Student: How does a small protein grip a surface where acidic and basic side chains sit close together, beside glycine-rich loops that offer little more than backbone? That is the problem at this site on the C-GCAxxG-C-C family protein from uncultured Alistipes sp.

The target sequence is: MNETDLSARIERARKLKKEGFNCSQCVTMAFGDLLDLPERDLARLSVGFGGGLGGQRQICGALSGLSVVLGGLRYASVADKSAVYGEIRRCCSEFSDRNGSCICGELLAMGGKSCMERIEDAVAVLHRHLSGETE

The starting minibinder, 81 residues long, is: SNSISQMGLSPAERRRKARWRRLWGKAIRLIRRATRAKKAGDYRRARRLAGRARRVLAEMVAAKLLDDDEERYLRDVLNLF

Predicted starting complex, target first:
């Protein structure tokens, strides 16, 4: 995994956003090649998390999309729950370090970055994590 | 902006992101000021400041700078004034 692959995932997320997909869908589908599911199914399973969970401005939809990807890559049985949670927590911690919060409403009120830039950060965080970060 | 947000962007796209930051920042600052005025009982000032923020929102909408969640957020907050 390298910088070239990150650029391609960022460009993919941007294209998806222009097509009208929400933040959760953009992050999930930007990694769709790693998931053994049709793109239609990825879009359907991730859509509800947009706007901070159905538009409620709660958890950032980009982080929910990141969580869908990690679940798809790591989960084989109920024994994997704790490991999947640990990876999600580490990714969310890095995202929060970059953005100041994990909460959609707080991020919007904070300013400084657009929703697209928050999506790009989530893609970068997940890409870095998958590229061999062990923590 | 960080290096990730600039990755693969043309000069025009970079200018567009900078414009978003300037206008969004202006809208947020006006909303904060309107909120303080309302809490202080200065309702005329609060409405005037919210009016300025609505003009910023209109500019951003006309320039297609906002996604759906960003636009809805500003509309929802401004409806409080």
């Amino acid at each position: 995994m390298n910088e070239t692959d990150l650029s391609a995932r960022i460009e993919r997320a941007r294209k998806l956003k222009k097509e009208g997909f929400n933040c959760s869908q953009c992050v999930t589908m930007a990694f769709g090649d790693l998931l053994d599911l049709p793109e239609r199914d990825l879009a359907r399973l991730s859509v509800g998390f947009g706007g901070g969970l159905g538009g409620q401005r709660q958890i950032c939809g980009a982080l929910s999309g990141l969580s869908v990807v990690l679940g798809g890559l790591r989960y084989a049985s109920v024994a994997d729950k704790s490991a999947v949670y640990g990876e999600i927590r580490r990714c969310c911690s890095e995202f929060s370090d970059r953005n100041g919060s994990c909460i959609c409403g707080e991020l919007l009120a904070m300013g400084g970055k657009s929703c697209m830039e928050r999506i790009e950060d989530a893609v970068a965080v997940l890409h870095r994590h998958l590229s061999g970060e062990t923590e | 902006s960080n290096s990730i947000s600039q990755m693969g962007l043309s000069p025009a796209e970079r200018r567009r992101k900078a414009r978003w930051r300037r206008l969004w920042g202006k809208a947020i600052r006006l909303i904060r000021r309107a909120t303080r005025a309302k809490k202080a009982g200065d309702y005329r000032r609060a409405r005037r400041l919210a009016g300025r923020a609505r003009r910023v929102l209109a500019e951003m909408v006309a320039a297609k700078l906002l996604d759906d969640d960003e636009e809805r957020y500003l509309r929802d907050v401004l409806n409080l004034f």

Tutor: The binder's N-terminal loop lies against target R14. Its helix 1 faces target E117, E120 and the stretch from L108 to S114, while helix 3 and the loop before it reach target K17, R57 and C115. All the structures and binding effects we discuss come from computation, with none measured in a laboratory. Each round is compared with the baseline, the best design so far.

Student: What happens in the first round, with S5T in the binder's N-terminal loop?

Tutor: Predicted binding is unchanged. Threonine keeps serine's backbone hydrogen bond to target R14 and its contact with E117, although binder I4 loses touch with target E120. A main-chain bond needs no particular side chain, which may explain the tolerance. The starting design remains the baseline.

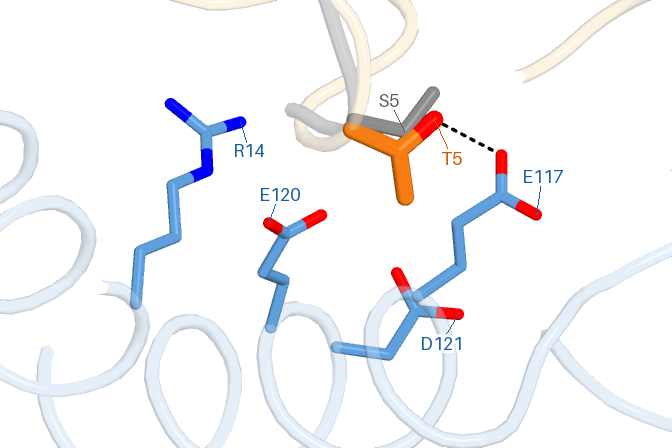
S5T is shown near target R14, E117 and E120, with the old side chain gray, the new one orange and target residues blue. Here and below, any dashes link polar atoms that lie close in one sampled model; the text follows the consensus of the predictions, so the two can differ.

Student: What about R72S, in helix 3?

Tutor: It is predicted to be harmless, and the baseline stays. The arginine rests against target G55 and bonds to its backbone, but sits near the equally positive target R57. Serine gives up G55 and hydrogen-bonds with R57 instead, so losses and gains may cancel.

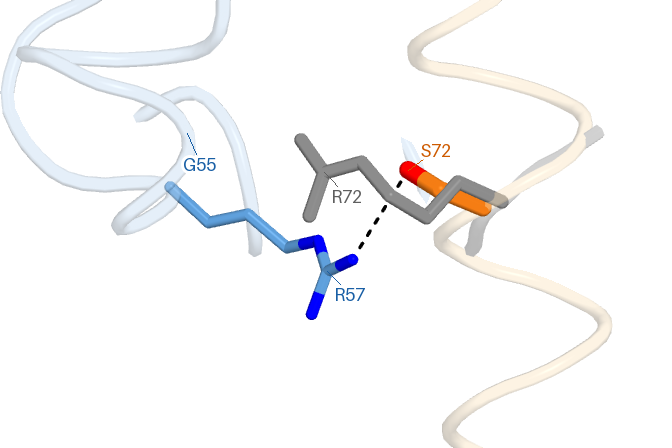
R72S is shown with target G55 and R57.

Student: And its neighbor, with Y73F?

Tutor: That is predicted to be tolerated, with no gain to carry forward. Phenylalanine lies against target R57, L108 and A109 just as tyrosine does, suggesting that the ring does the packing and the hydroxyl adds little.

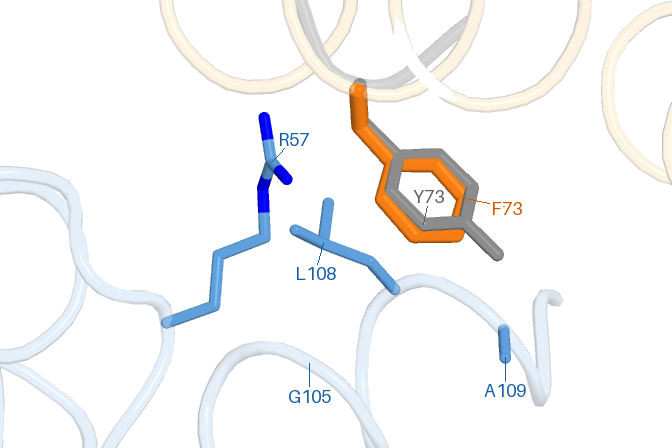
Y73F is shown among target R57, G105, L108 and A109.

Student: Suppose helix 3 takes E70Q, R72K and Y73H together.

Tutor: Predicted binding is greatly reduced, and the binder cannot be placed reliably. In the baseline, binder E70 hydrogen-bonds to the backbone of target C115. Glutamine removes its charge, lysine shortens the basic side chain near target G55, and histidine offers target L108 a smaller, more polar ring. This round cannot separate their effects.

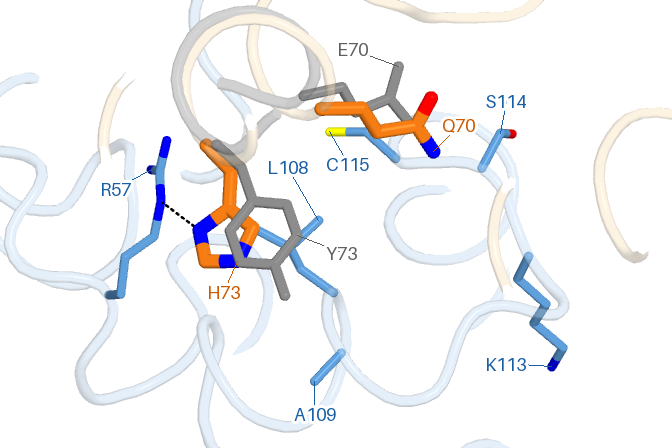
Y73H and E70Q are shown with target R57, L108, A109 and C115.

Student: What does reversing a charge with R72E do?

Tutor: It leaves predicted binding unchanged, so the baseline holds. The contacts with target G55 disappear, and the glutamate only grazes target R57, forming no salt bridge. Since positive, neutral and negative side chains fare alike, binder position 72 seems to contribute little.

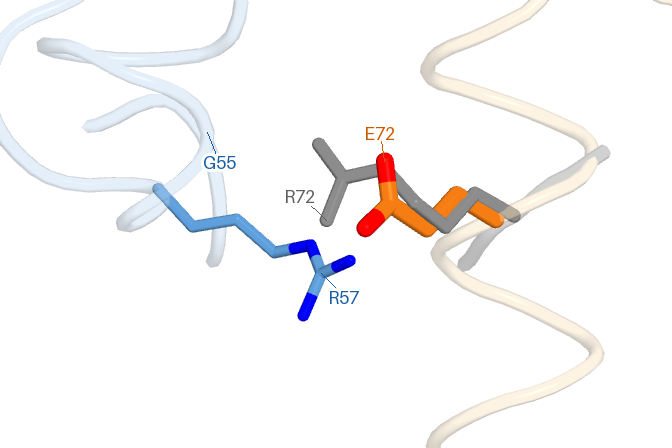
R72E is shown beside target G55 and R57.

Student: Back in the N-terminal loop, how does L9Y fare?

Tutor: It is predicted to be harmless but is not adopted. Leucine leans on target R14, while tyrosine touches and hydrogen-bonds to both R14 and E120. Meanwhile binder K17 moves away from target R14 and switches its salt bridge from E120 to E117. The polar network appears to rearrange without net benefit.

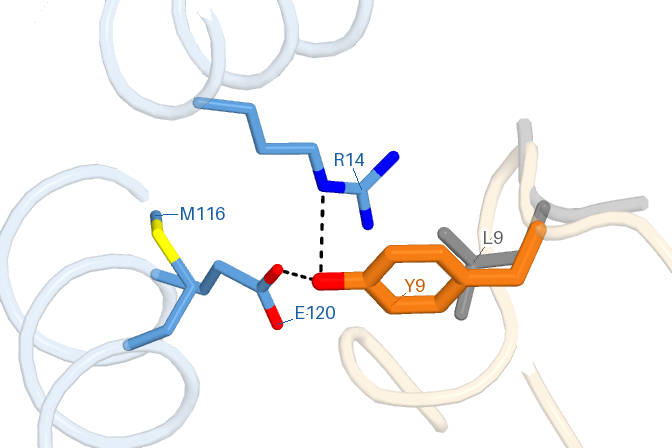
L9Y is shown with target R14, M116 and E120.

Student: What if S5T and Y73F are combined with K17R in the binder's helix 1?

Tutor: This design is predicted to bind more tightly, and all three changes enter the baseline. Binder T5 adds a contact with target E120 as I4 loses its own, and F73 keeps the ring's partners. Binder R17, like the lysine, lies against target E117 and forms a salt bridge with E120, close to R14. Arginine's broad guanidinium group may suit those acids better, but this round alone cannot assign the credit.

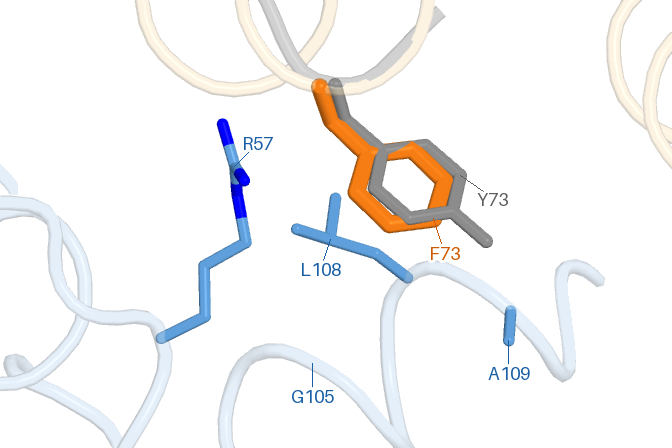
Y73F is shown against target R57, G105, L108 and A109.

Student: Further along helix 1, what comes of W20L?

Tutor: It is predicted to be harmful, so tryptophan stays. Its indole spans target K113 and S114, whereas leucine reaches only S114. A broad, flat ring probably covers this loop better than a short, branched side chain.

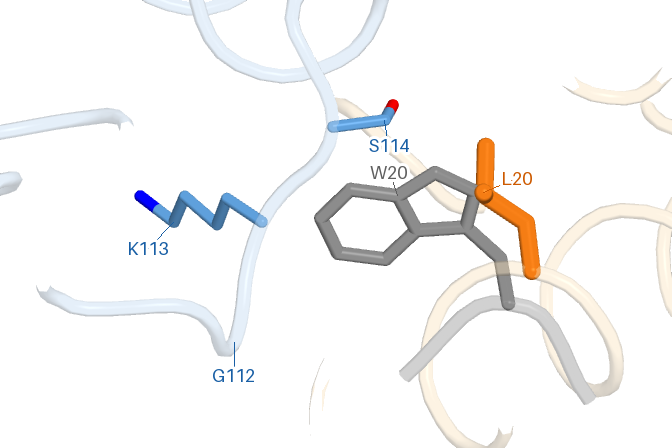
W20L is shown beside target G112, K113 and S114.

Student: How about E70K on its own?

Tutor: That is predicted to be severely damaging, and no dependable bound arrangement emerges. Binder E70 bonds to the backbone of target C115, where a loop gives way to a helix. A carboxylate can accept a hydrogen bond from an exposed backbone NH at such a spot. Lysine cannot, and it also reverses the charge, which plausibly explains the loss.

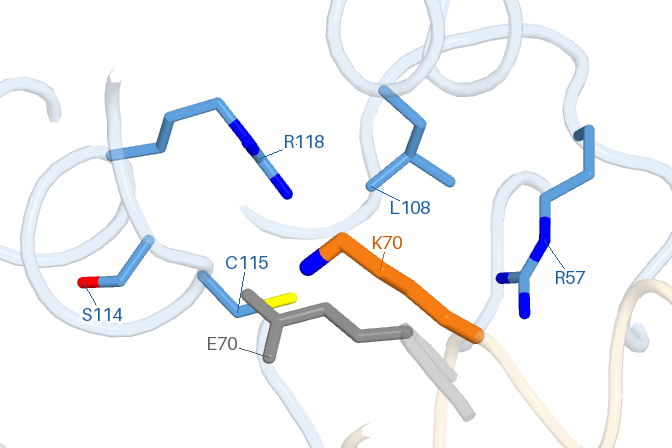
E70K is shown with target R57, L108, S114, C115 and R118.

Student: And D67T, in the loop before helix 3, together with E70N and D76G?

Tutor: The design is predicted to bind far more weakly, and its position on the target is uncertain. In the baseline, binder D67 forms a salt bridge with target K17, and binder D76 with target R57. Both acids go, along with the one facing target C115, and glycine may also loosen the helix. No single change can take the blame.

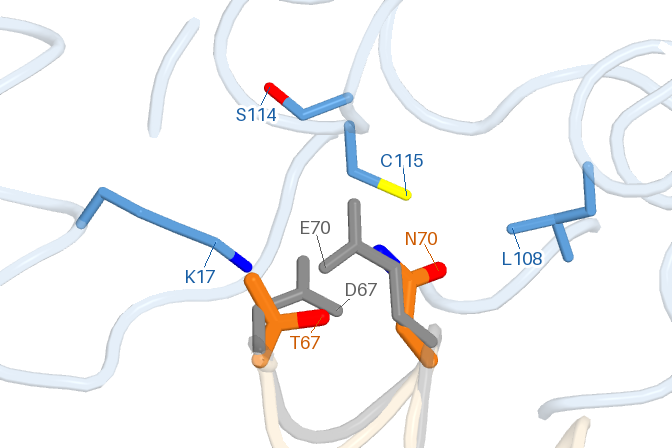
E70N and D67T, laid onto the earlier design's pose, are shown with target K17, L108, S114 and C115.

Student: What follows from M7E, R17W and F73W in one round?

Tutor: Predicted binding is sharply reduced, with no trustworthy complex to inspect. Baseline M7, in the N-terminal loop, touches target S7 and makes a backbone hydrogen bond to R14. The changes put a charge there, remove the binder's salt bridge to target E120, and enlarge the ring facing target L108 and A109. Any of these could contribute.

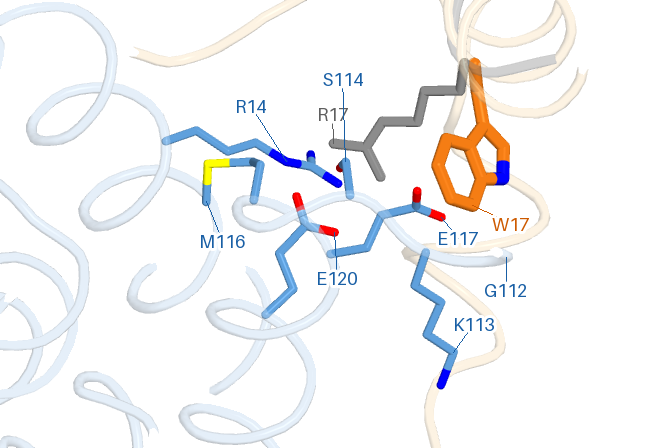
R17W, laid onto the earlier design's pose, is shown near target R14, M116, E117 and E120.

Student: What does W20Y do?

Tutor: It is predicted to be harmful. Like leucine, tyrosine keeps target S114 but loses K113. Elsewhere, binder W24 gains contact with target G111 and binder D69 bonds to the backbone of target G51, while binder I28 leaves target A109. Aromatic character alone seems insufficient, and tryptophan's size probably matters.

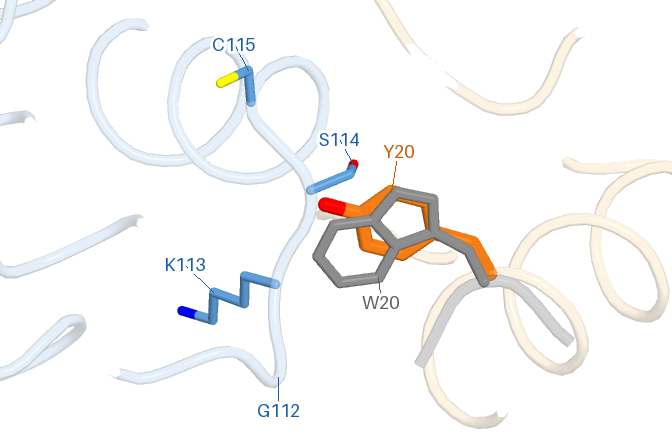
W20Y is shown with target G112, K113, S114 and C115.

Student: And R32Q, also in helix 1?

Tutor: The change is predicted to be tolerated, though it is not kept. Arginine hydrogen-bonds to the backbone of target A109, while glutamine finds no lasting partner, and binder I28 also slips off A109. Those contacts appear dispensable.

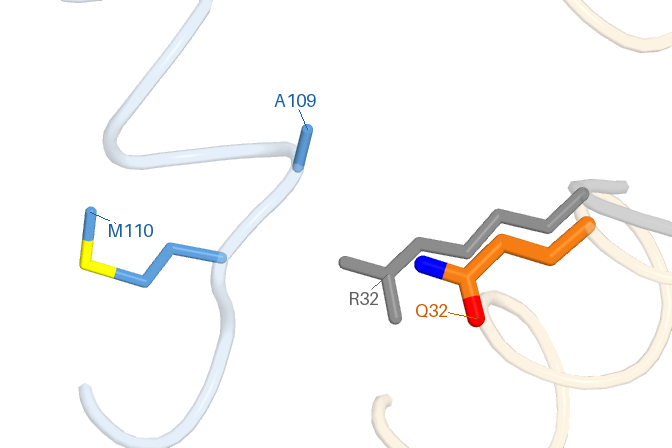
R32Q is shown near target A109 and M110.

Student: What happens with R17E?

Tutor: It is predicted to be very damaging. The salt bridge to target E120 and the packing against E117 give way to an acid facing both of those acids. Repulsion is the likely cause, and a new bond from binder D69 to the backbone of target G51 does not make up for it.

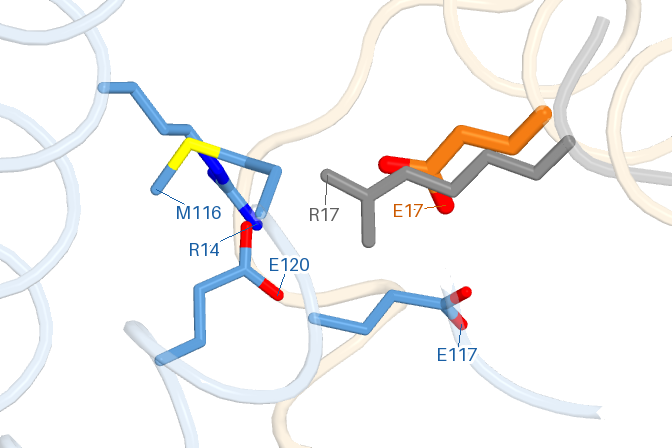
R17E is shown among target R14, M116, E117 and E120.

Student: And returning that position to lysine, with R17K?

Tutor: Predicted binding is reduced, so arginine stays. This isolates one of the three changes adopted together and shows that it matters to the prediction when T5 and F73 are present. The direct contacts do not explain why, since both residues touch target E117 and pair with E120, though binder I28 does lose target A109. Arginine's longer reach and extra hydrogen-bond donors are possible reasons.

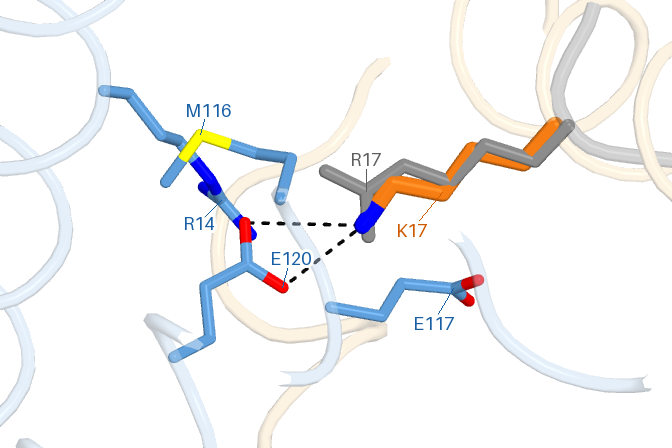
R17K is shown with target R14, M116, E117 and E120.

Student: How does W24Y, in helix 1, turn out?

Tutor: It is predicted to be advantageous and joins the baseline. Tyrosine preserves tryptophan's hydrogen bond to the backbone of target L108 but rests against G111 instead of L108. Binder E70 now touches target L108, while binder R21 no longer leans on target G112. The slimmer ring may let the surfaces settle together while still supplying a donor.

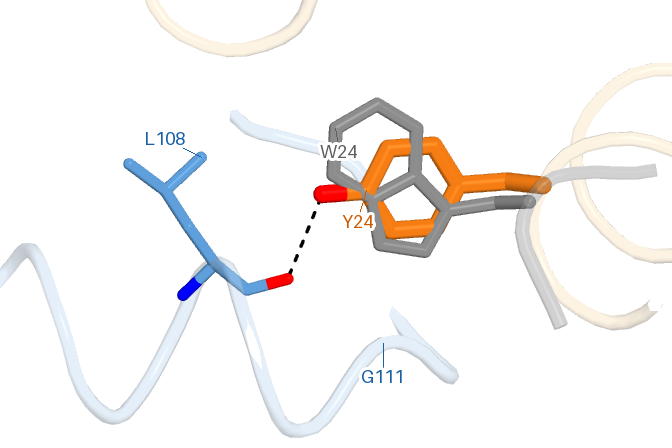
W24Y is shown beside target L108 and G111.

Student: What about E70N by itself?

Tutor: The design is predicted to bind more weakly, so glutamate remains. Asparagine only brushes target L108, S114 and C115, losing the hydrogen bond to the C115 backbone, although binder R21 regains its packing against target G112. Asparagine is both shorter and uncharged, so reach, charge or both may be responsible.

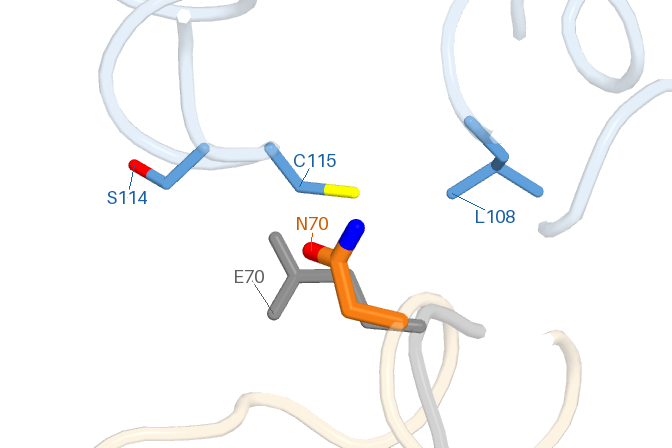
E70N is shown with target L108, S114 and C115.

Student: Which design is best overall?

Tutor: The one carrying S5T, K17R, W24Y and Y73F. It is predicted to bind far more tightly than the starting design, and its interface is modelled with confidence.

Its sequence is: SNSITQMGLSPAERRRRARWRRLYGKAIRLIRRATRAKKAGDYRRARRLAGRARRVLAEMVAAKLLDDDEERFLRDVLNLF

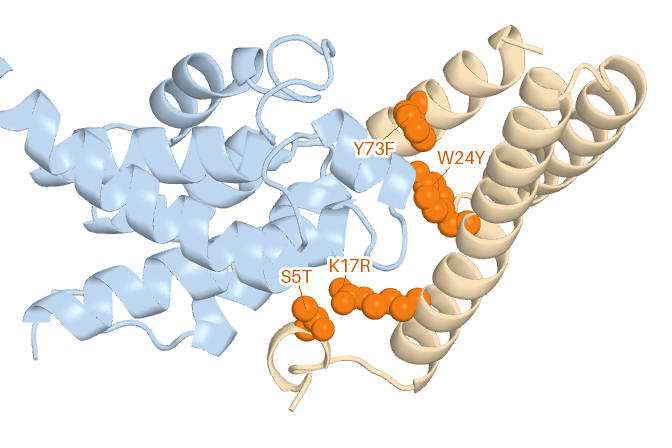
The whole final complex is shown with the target pale blue, the binder pale orange and the side chains changed by S5T, K17R, W24Y and Y73F as orange spheres.

Student: So what does this target want from a binder?

Tutor: The predictions favor arginine at binder position 17, facing target E117 and E120, and glutamate at 70, reaching the backbone of target C115. They favor tryptophan at binder position 20, covering the target loop from G112 to S114, and tyrosine at 24, bonding to the backbone of target L108 and resting on G111.

Around these, phenylalanine or tyrosine at binder position 73 packs against target R57, L108 and A109. Binder R21, D67 and D76 form salt bridges with target E117, K17 and R57 respectively, though none is tested alone. Binder positions 5, 9, 32 and 72 accept the single changes tried, and extra hydrogen bonds there need not improve predicted binding.

The predictions argue most strongly against reversing the charge at binder position 17 or 70. They also disfavor lysine at 17, a smaller side chain at 20, and a short, neutral amide at 70.